Edits to a minibinder against a bacterial OmpA-like domain-containing protein

Target, a bacterial OmpA-like domain-containing protein: MKKILRGMVLGVLAIFSMAFKPVHFSSDSFVLEENQTEILNENIVWLKDNPGSVIILEGHCDEWGKDSYNMELGDRRAREIKAYLIEKGINPERIIMVVSFGEKMPLDQRHNTQAWAVNRRVEFVLR

Starting binder: MKLSKREKRLFIEYLRVALERIAERVGLDIEALMDSFDELAESYEEDPDAEANEVKLKITPAITDPQARSILEYNIEQLREEFADDDD

This is the structural model for those sequences.
């Protein structure tokens, strides 16, 4: 039983990282930090290598703060990423939508500092 | 505010993508939701007097899950505002 559960967890993590890596943010911030631009630039290389592809950008927050505030923060995070992609030469039409989920779709459902850091993210969804 | 026929079509296409994505994330029955949306979209596209806010007002109550409704309401309004801003 323990081996089966471990295998399921590893399988989920592998699926999550196949095409795009999420971009993470500090608490209460939509500022793209230097250590995250490397990840974002890797995603940009993929997009340039696959010019027919289109994406959705999904903004997410940790659980702290009002729901309405976190909906706006998630939206702002995703729009900051969109602006960066466009500045780097990605045609705006390749980003077909920005969607905010606020704090409502946590990637890690635990209530601790590590989970919150994982949840503060923008995801790239291939369409 | 009223959208041109072309703008209505584009708004509906973007809204469809948003609804599908939200339904997938939240775990809603995507088939039933999209059937309801298709009926609303057809009515909106055919009525020259229909406004984008009416689409929001009609589809939001059809989603009974409070979490999904909250997510959808915010993102529909952001999409509607993007079309309004293009009127400048």
């Amino acid at each position: 039983m323990k081996k089966i559960l471990r295998g399921m967890v590893l399988g989920v993590l592998a699926i999550f990282s196949m095409a795009f890596k999420p971009v993470h943010f500090s608490s209460d911030s939509f500022v793209l930090e230097e250590n995250q631009t490397e990840i974002l630039n890797e995603n940009i290389v993929w997009l340039k290598d696959n010019p027919g592809s289109v994406i959705i950008l999904e903004g997410h927050c940790d659980e702290w703060g009002k729901d309405s505030y976190n909906m706006e923060l998630g939206d702002r995070r995703a729009r900051e990423i969109k602006a960066y992609l466009i500045e780097k030469g990605i045609n705006p039409e390749r980003i077909i939508m920005v969607v905010s989920f606020g704090e409502k779709m946590p990637l890690d459902q635990r209530h601790n500092t590590q989970a919150w850091a994982v949840n503060r993210r923008v995801e790239f969804v291939l369409r | 505010m009223k959208l041109s026929k072309r703008e209505k079509r584009l708004f509906i296409e973007y809204l469809r993508v948003a609804l599908e994505r939200i339904a997938e994330r939240v775990g809603l029955d995507i088939e039933a939701l999209m059937d309801s949306f298709d009926e609303l979209a057809e009515s909106y596209e055919e009525d020259p007097d229909a406004e984008a806010n009416e689409v929001k007002l009609k589809i939001t109550p059809a989603i009974t899950d409070p979490q999904a409704r909250s997510i959808l309401e915010y993102n529909i309004e952001q999409l509607r505002e993007e079309f309004a801003d293009d009127d400048d």

All structures and outcomes here were computed rather than measured, with the effect of each edit inferred from a predicted complex.

Trial 1. The binder received threonine in place of Tyr14, in its first helix, and tyrosine in place of Gln78, in its fourth. Tyr14 had rested on target Met97, while Gln78 only grazed target Asp75 and Arg79. In complex with the target, this variant was predicted to have far lower affinity, and the starting binder remained the working design. No reliable pose emerged. Either the lost ring at 14 or the added bulk at 78 could have been responsible.

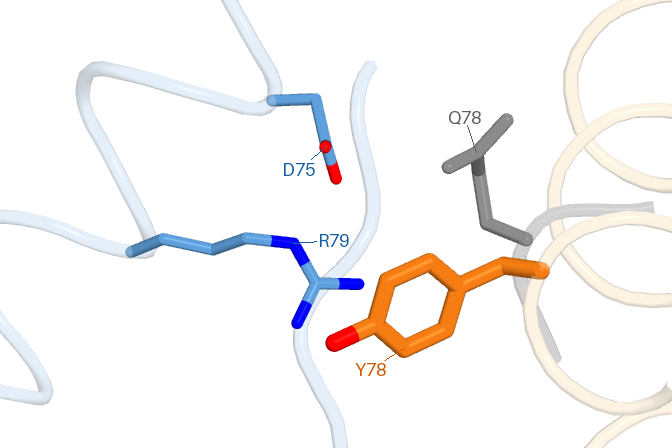
Tyrosine in place of Gln78 near target Asp75 and Arg79, laid onto the earlier pose, with the old side chain gray, the new one orange and target residues blue. These views use one predicted model apiece and draw its polar contacts as dashes; the discussion ignores those that don't recur across predictions.

Trial 2. The fourth helix took aspartate in place of Gln67 and phenylalanine in place of Tyr74. Gln67 had touched target Lys104 and Met105 and hydrogen-bonded to the Lys104 backbone; Tyr74 had lain against target Met71, Glu72, Asp75 and Ser100. The pair seemed to help predicted binding and entered the working design. Asp67 formed a salt bridge with Lys104, and Phe74 kept the tyrosine's partners without its hydroxyl. The new charge pairing was a plausible cause, but neither edit was tested alone.

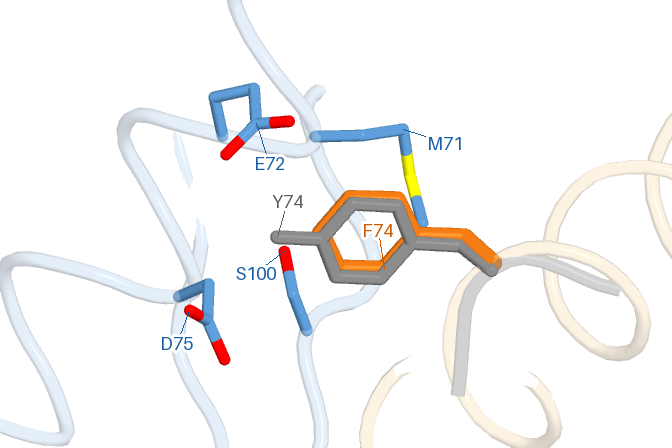
Phenylalanine in place of Tyr74 beside target Met71, Glu72, Asp75 and Ser100, with the old binder laid onto the new pose.

Trial 3. The edit was aspartate in place of Leu79, a fourth-helix residue with no consistent target contact. It was predicted to hurt binding badly and was dropped. Asp79 found no steady partner either, but the pose shifted, and binder Arg21 and Ile22 lost their packing on target Glu58 and Val99. A charge at this hydrophobic position may have disturbed how the binder's helices sat together.

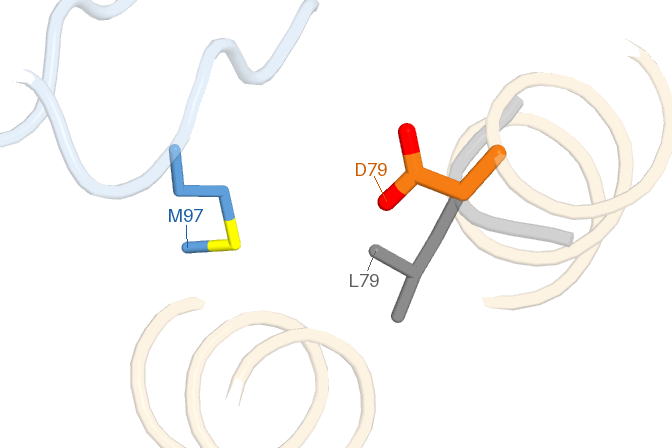
Aspartate in place of Leu79, shown with target Met97.

Trial 4. Next came valine in place of Ile22, which had reached from the first helix to target Val99 and Phe101. Predicted binding stayed about the same, and the working design kept isoleucine. The shorter valine held on to Phe101 but no longer reached Val99, suggesting that the Val99 contact contributed little.

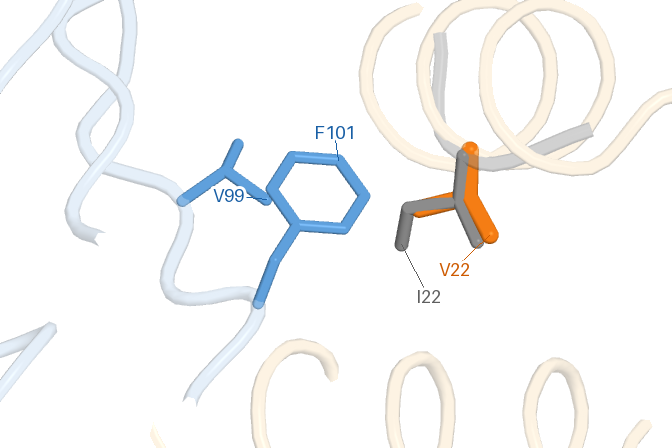
Valine in place of Ile22, with target Val99 and Phe101.

Trial 5. Leucine went in place of both Ser70 and Phe74 in the fourth helix. Ser70 had only brushed target Met71 and Lys104, while Phe74 had covered target Met71, Glu72, Asp75 and Ser100. Judged against the working design, the effect was a large reduction in predicted binding, and both edits were discarded. The complex had no dependable pose. Crowding at 70 and loss of the flat ring at 74 were both possible causes.

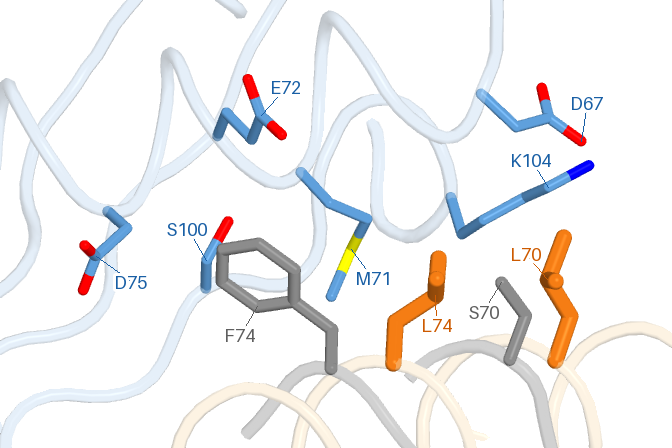
Leucines in place of Phe74 and Ser70, with target Asp67, Met71, Glu72, Asp75, Ser100 and Lys104.

Trial 6. The binder took threonine in place of Phe74, the ring lying across target Met71, Glu72, Asp75 and Ser100. The variant's computed affinity was far lower, so phenylalanine stayed. Again no pose could be trusted. A small, polar side chain probably could not cover the surface that tyrosine and phenylalanine had both occupied, and it would also favor the helix less.

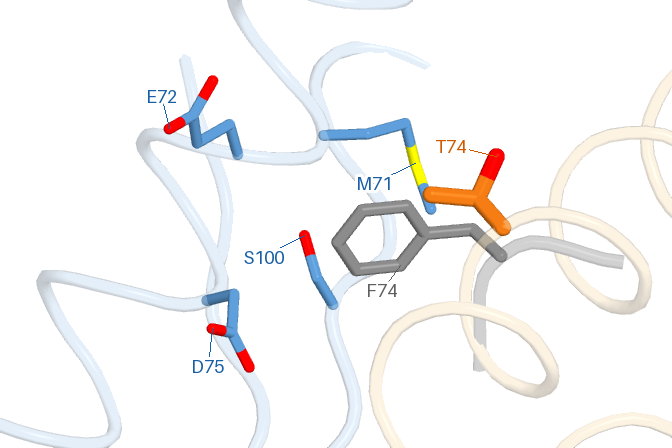
Threonine in place of Phe74, with target Met71, Glu72, Asp75 and Ser100.

Trial 7. The first helix received phenylalanine in place of Val26, which had touched Met105 in a target loop. The edit appeared to help binding in the prediction and was carried forward. Phe26 kept the Met105 contact. Binder Val17 gained packing on target Ile56, while binder Ala18, Arg21 and Ile22 lost theirs on Met97, Glu58 and Val99. The larger ring may have covered the loop's nonpolar surface more fully, though these mixed changes did not settle the reason.

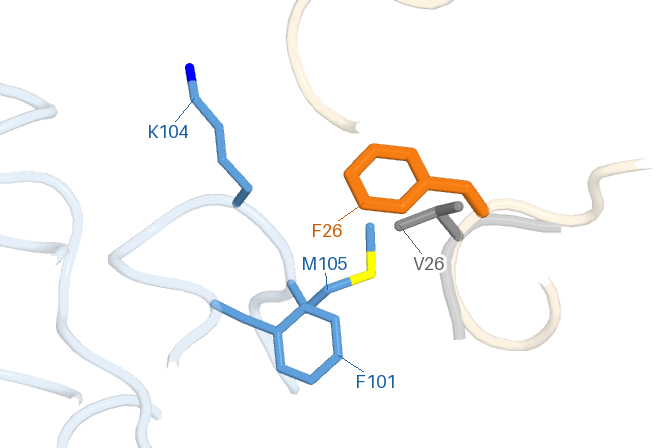
Phenylalanine in place of Val26, with target Phe101, Lys104 and Met105.

Trial 8. The edit was leucine in place of Ile71, a fourth-helix residue nestled against target Met71, Phe101 and Lys104. It was predicted to weaken binding severely and was not kept. No credible pose was found. Leucine matches isoleucine in size but branches farther from the backbone, so the site probably depended on shape as well as hydrophobicity.

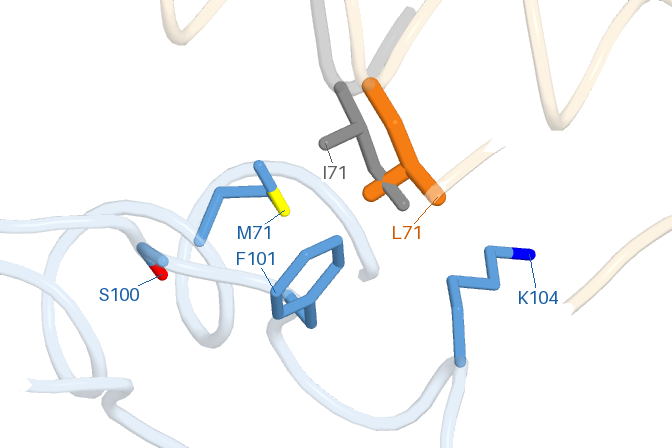
Leucine in place of Ile71, with target Met71, Ser100, Phe101 and Lys104.

Trial 9. This trial concerned proline in place of Ala18, a first-helix residue in glancing contact with target Met97 and Val99. Modelled binding fell sharply, and alanine was retained. Pro18 did press on Met97, but binder Arg21 left target Ile56 and Val125 for Phe101, and binder Ile22 lost Phe101. Binder Asp67 also came near the like-charged target Asp67. Proline cannot donate a backbone hydrogen bond, so it likely distorted the helix and displaced its neighbors.

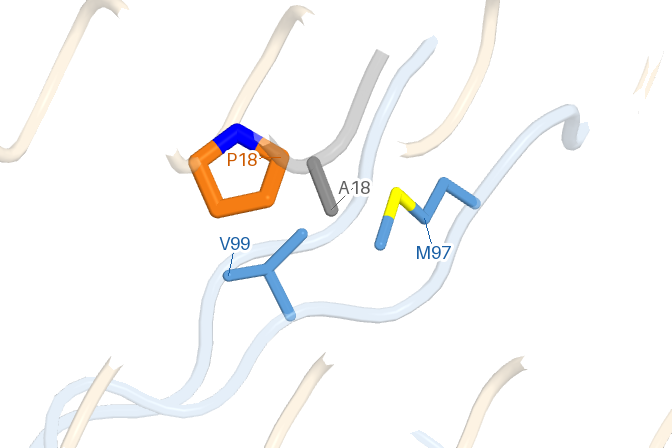
Proline in place of Ala18, with target Met97 and Val99.

Trial 10. The fourth helix took tyrosine in place of Asn75, which had touched target Val99 and hydrogen-bonded to the backbone of target Ser100. Relative to the working design, the predicted effect was a large loss of binding, and the edit was set aside. Tyr75 kept those contacts, added packing on Met97 and Ser100, and hydrogen-bonded to target Asp75. However, binder Ile22 lost Phe101 and binder Phe74 lost Ser100. The bulky ring may have made its contacts by pushing better-fitting neighbors away.

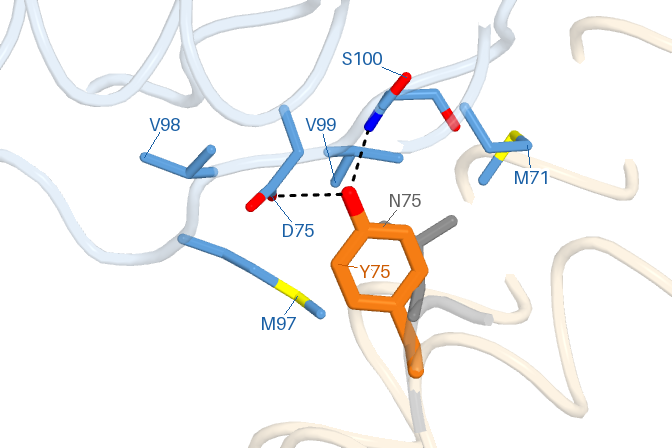
Tyrosine in place of Asn75, with target Met71, Asp75, Met97, Val98, Val99 and Ser100.

Trial 11. The first helix received glutamine in place of Arg21 and glutamate in place of Arg25. Arg21 had lain on target Ile56 and Val125 and formed a salt bridge with Glu58. Arg25 had bridged to target Glu58 and Glu123 and touched Phe101 and Met105, despite the nearby positive charge of target Arg121. The variant was predicted to lower affinity, and both arginines stayed. Gln21 hydrogen-bonded to Glu58, but the salt bridges were gone and Glu25 sat near that same negative charge. Poorer charge matching was the likely cause, with each edit's share unknown.

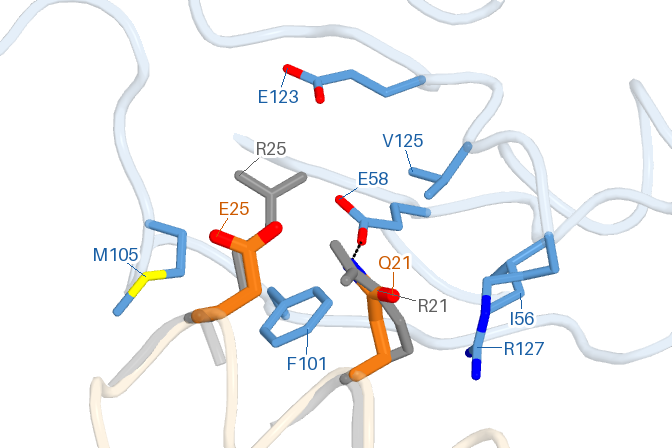
Glutamate in place of Arg25 and glutamine in place of Arg21, with target Ile56, Glu58, Phe101, Met105, Glu123, Val125 and Arg127.

Trial 12. The edit was leucine in place of Val17, which had sat in the first helix against target Ile56, Ile96, Met97 and Arg127. It seemed to hurt predicted binding and went no further. Leu17 kept Ile96 and Met97 but lost Ile56 and Arg127, although binder Ala18 regained Met97. The compact valine probably fitted among these side chains better than the longer leucine.

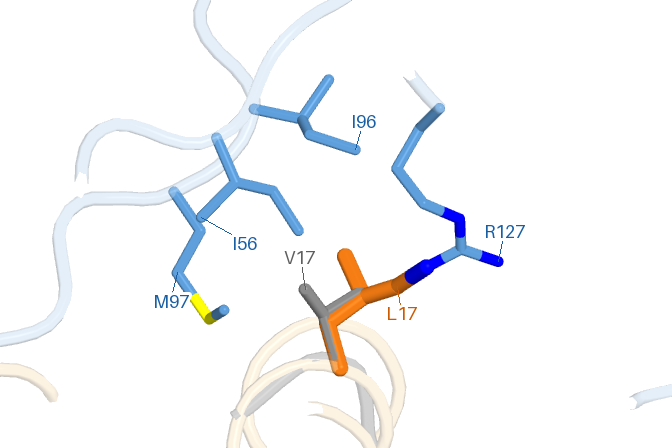
Leucine in place of Val17 beside target Ile56, Ile96, Met97 and Arg127, with the old binder laid onto the new pose.

Trial 13. The fourth helix took valine in place of Ile71, which had contacted target Met71, Phe101 and Lys104. The edit was predicted to help binding and joined the working design. Val71 kept the same partners, and binder Ala18 settled onto target Met97. Valine shares isoleucine's branching next to the backbone, which leucine lacks, and its smaller size may have let the binder sit closer.

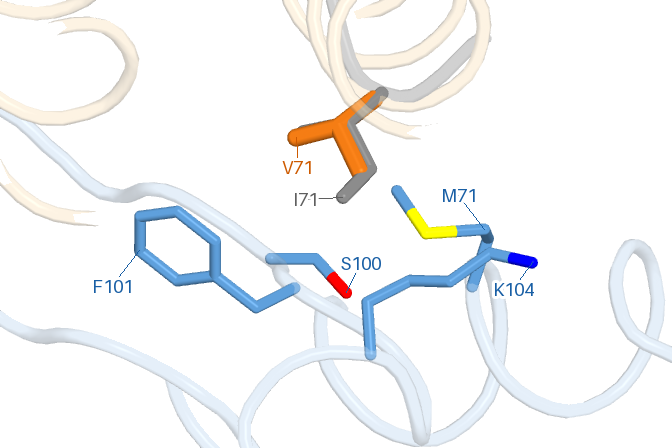
Valine in place of Ile71, with target Met71, Ser100, Phe101 and Lys104.

Trial 14. Next came glutamate in place of Ile30, in the second helix, and arginine in place of Gln78, in the fourth. Ile30 had no lasting target contact, and Gln78 had skimmed target Asp75 and Arg79. Computed binding was essentially unchanged, and neither edit was adopted. Glu30 stayed clear of the target. Arg78 formed salt bridges with target Glu72 and Asp75 but lay near the positive Arg79, and binder Ala18 lost Met97. Gains and costs may have cancelled.

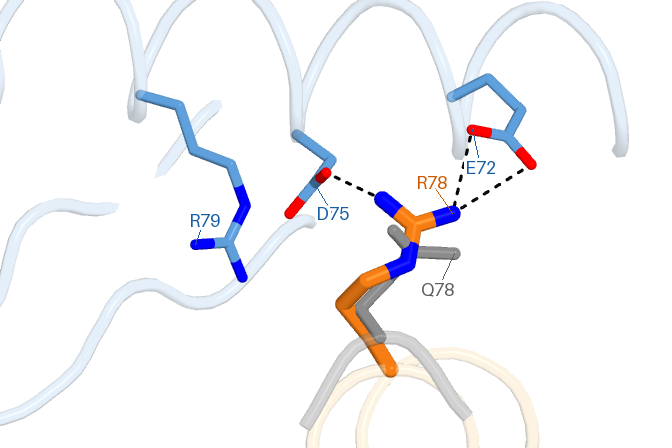
Arginine in place of Gln78, with target Glu72, Asp75 and Arg79.

Trial 15. The third helix received leucine in place of Val55, which had no regular contact with the target. Compared with the working design, the predicted effect on binding was neutral, and valine remained. Leu55 made no steady contact either, consistent with a conservative swap away from the interface.

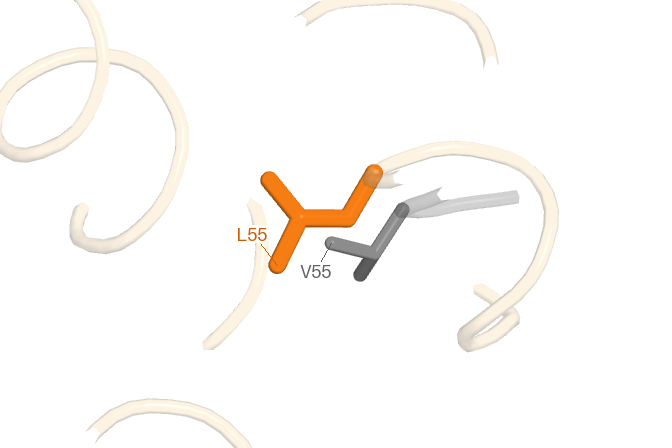
Leucine in place of Val55, with no target residue close enough to draw.

Trial 16. The edit was phenylalanine in place of Leu79, which by now rested on target Met97 from the fourth helix. The variant was modelled as having lower affinity and was left behind. Phe79 did not hold the Met97 contact, and binder Tyr14 moved from target Ile96 to Met97. Taken with the aspartate result, this suggested that the position needed leucine's shape as well as its nonpolar character.

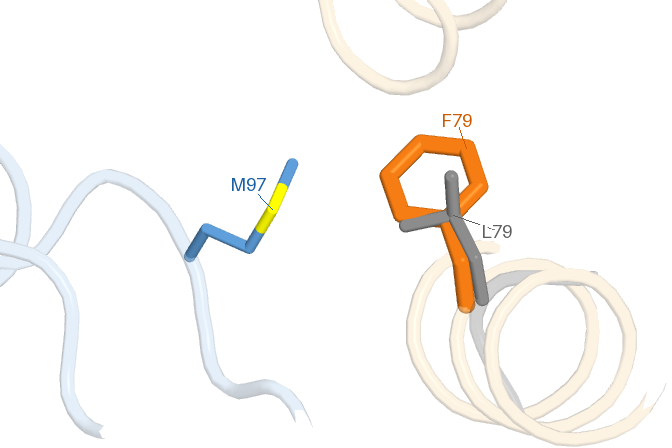
Phenylalanine in place of Leu79, with target Met97.

Trial 17. The binder took valine in place of Ile12, in the first helix, and tyrosine in place of Phe83, in the fourth. Neither old residue had consistently touched the target. The pair appeared to hurt predicted binding, so the working design stood. Neither new residue made steady contact, and binder Tyr14 gained packing on target Met97. The contacts did not explain the loss, which may have arisen within the binder's own fold.

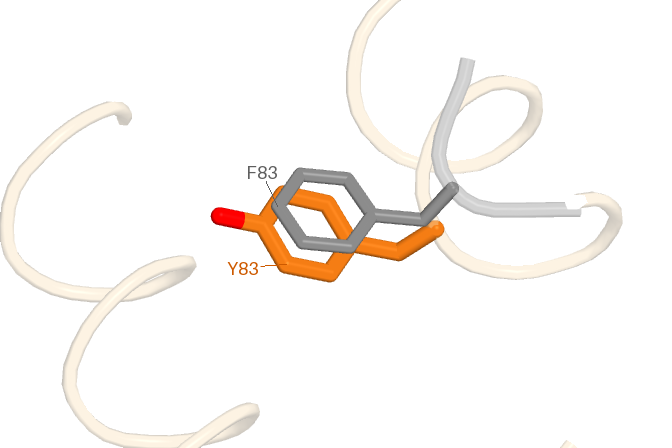
Tyrosine in place of Phe83, with no target residue close enough to draw.

The best design was the one from trial 13, carrying Phe26, Asp67, Phe74 and Val71. It was predicted to bind far better than the starting binder, with a confidently modelled interface.

Final binder: MKLSKREKRLFIEYLRVALERIAERFGLDIEALMDSFDELAESYEEDPDAEANEVKLKITPAITDPDARSVLEFNIEQLREEFADDDD

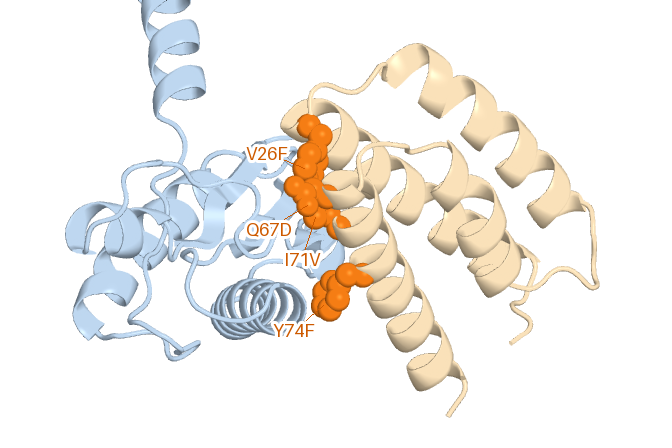
The whole final complex, with the target pale blue, the binder pale orange and side chains that differ from the start as orange spheres.

The predictions favored an interface carried by the binder's first and fourth helices, with closely fitted nonpolar side chains. In the first helix, these were a compact valine at 17 against target Ile56, Ile96 and Met97, alanine at 18, isoleucine or valine at 22 on Phe101, and phenylalanine at 26, which in the final complex touched Phe101, Lys104 and Met105. Binder Tyr14 rested on Ile96. In the fourth helix, they were valine at 71 against target Met71, Phe101 and Lys104, an aromatic ring at 74 over Met71, Glu72, Asp75 and Ser100, and leucine at 79 beside Met97.

Among polar residues, the predictions favored asparagine at 75, hydrogen-bonded to the target's Ser100 backbone, and arginines at 21 and 25 facing the acidic patch of target Glu58 and Glu123. Binder Asp67, Glu20 and Glu82 paired with target Lys104, Arg127 and Arg79, respectively, although none was tested alone.

The predictions disfavored leucine at 17 or 71, proline at 18, threonine at 74, tyrosine at 75, aspartate or phenylalanine at 79, and replacing the arginines at 21 and 25 together. They favored preserving the fit and charge matching of both helices over adding contacts that displaced neighboring residues.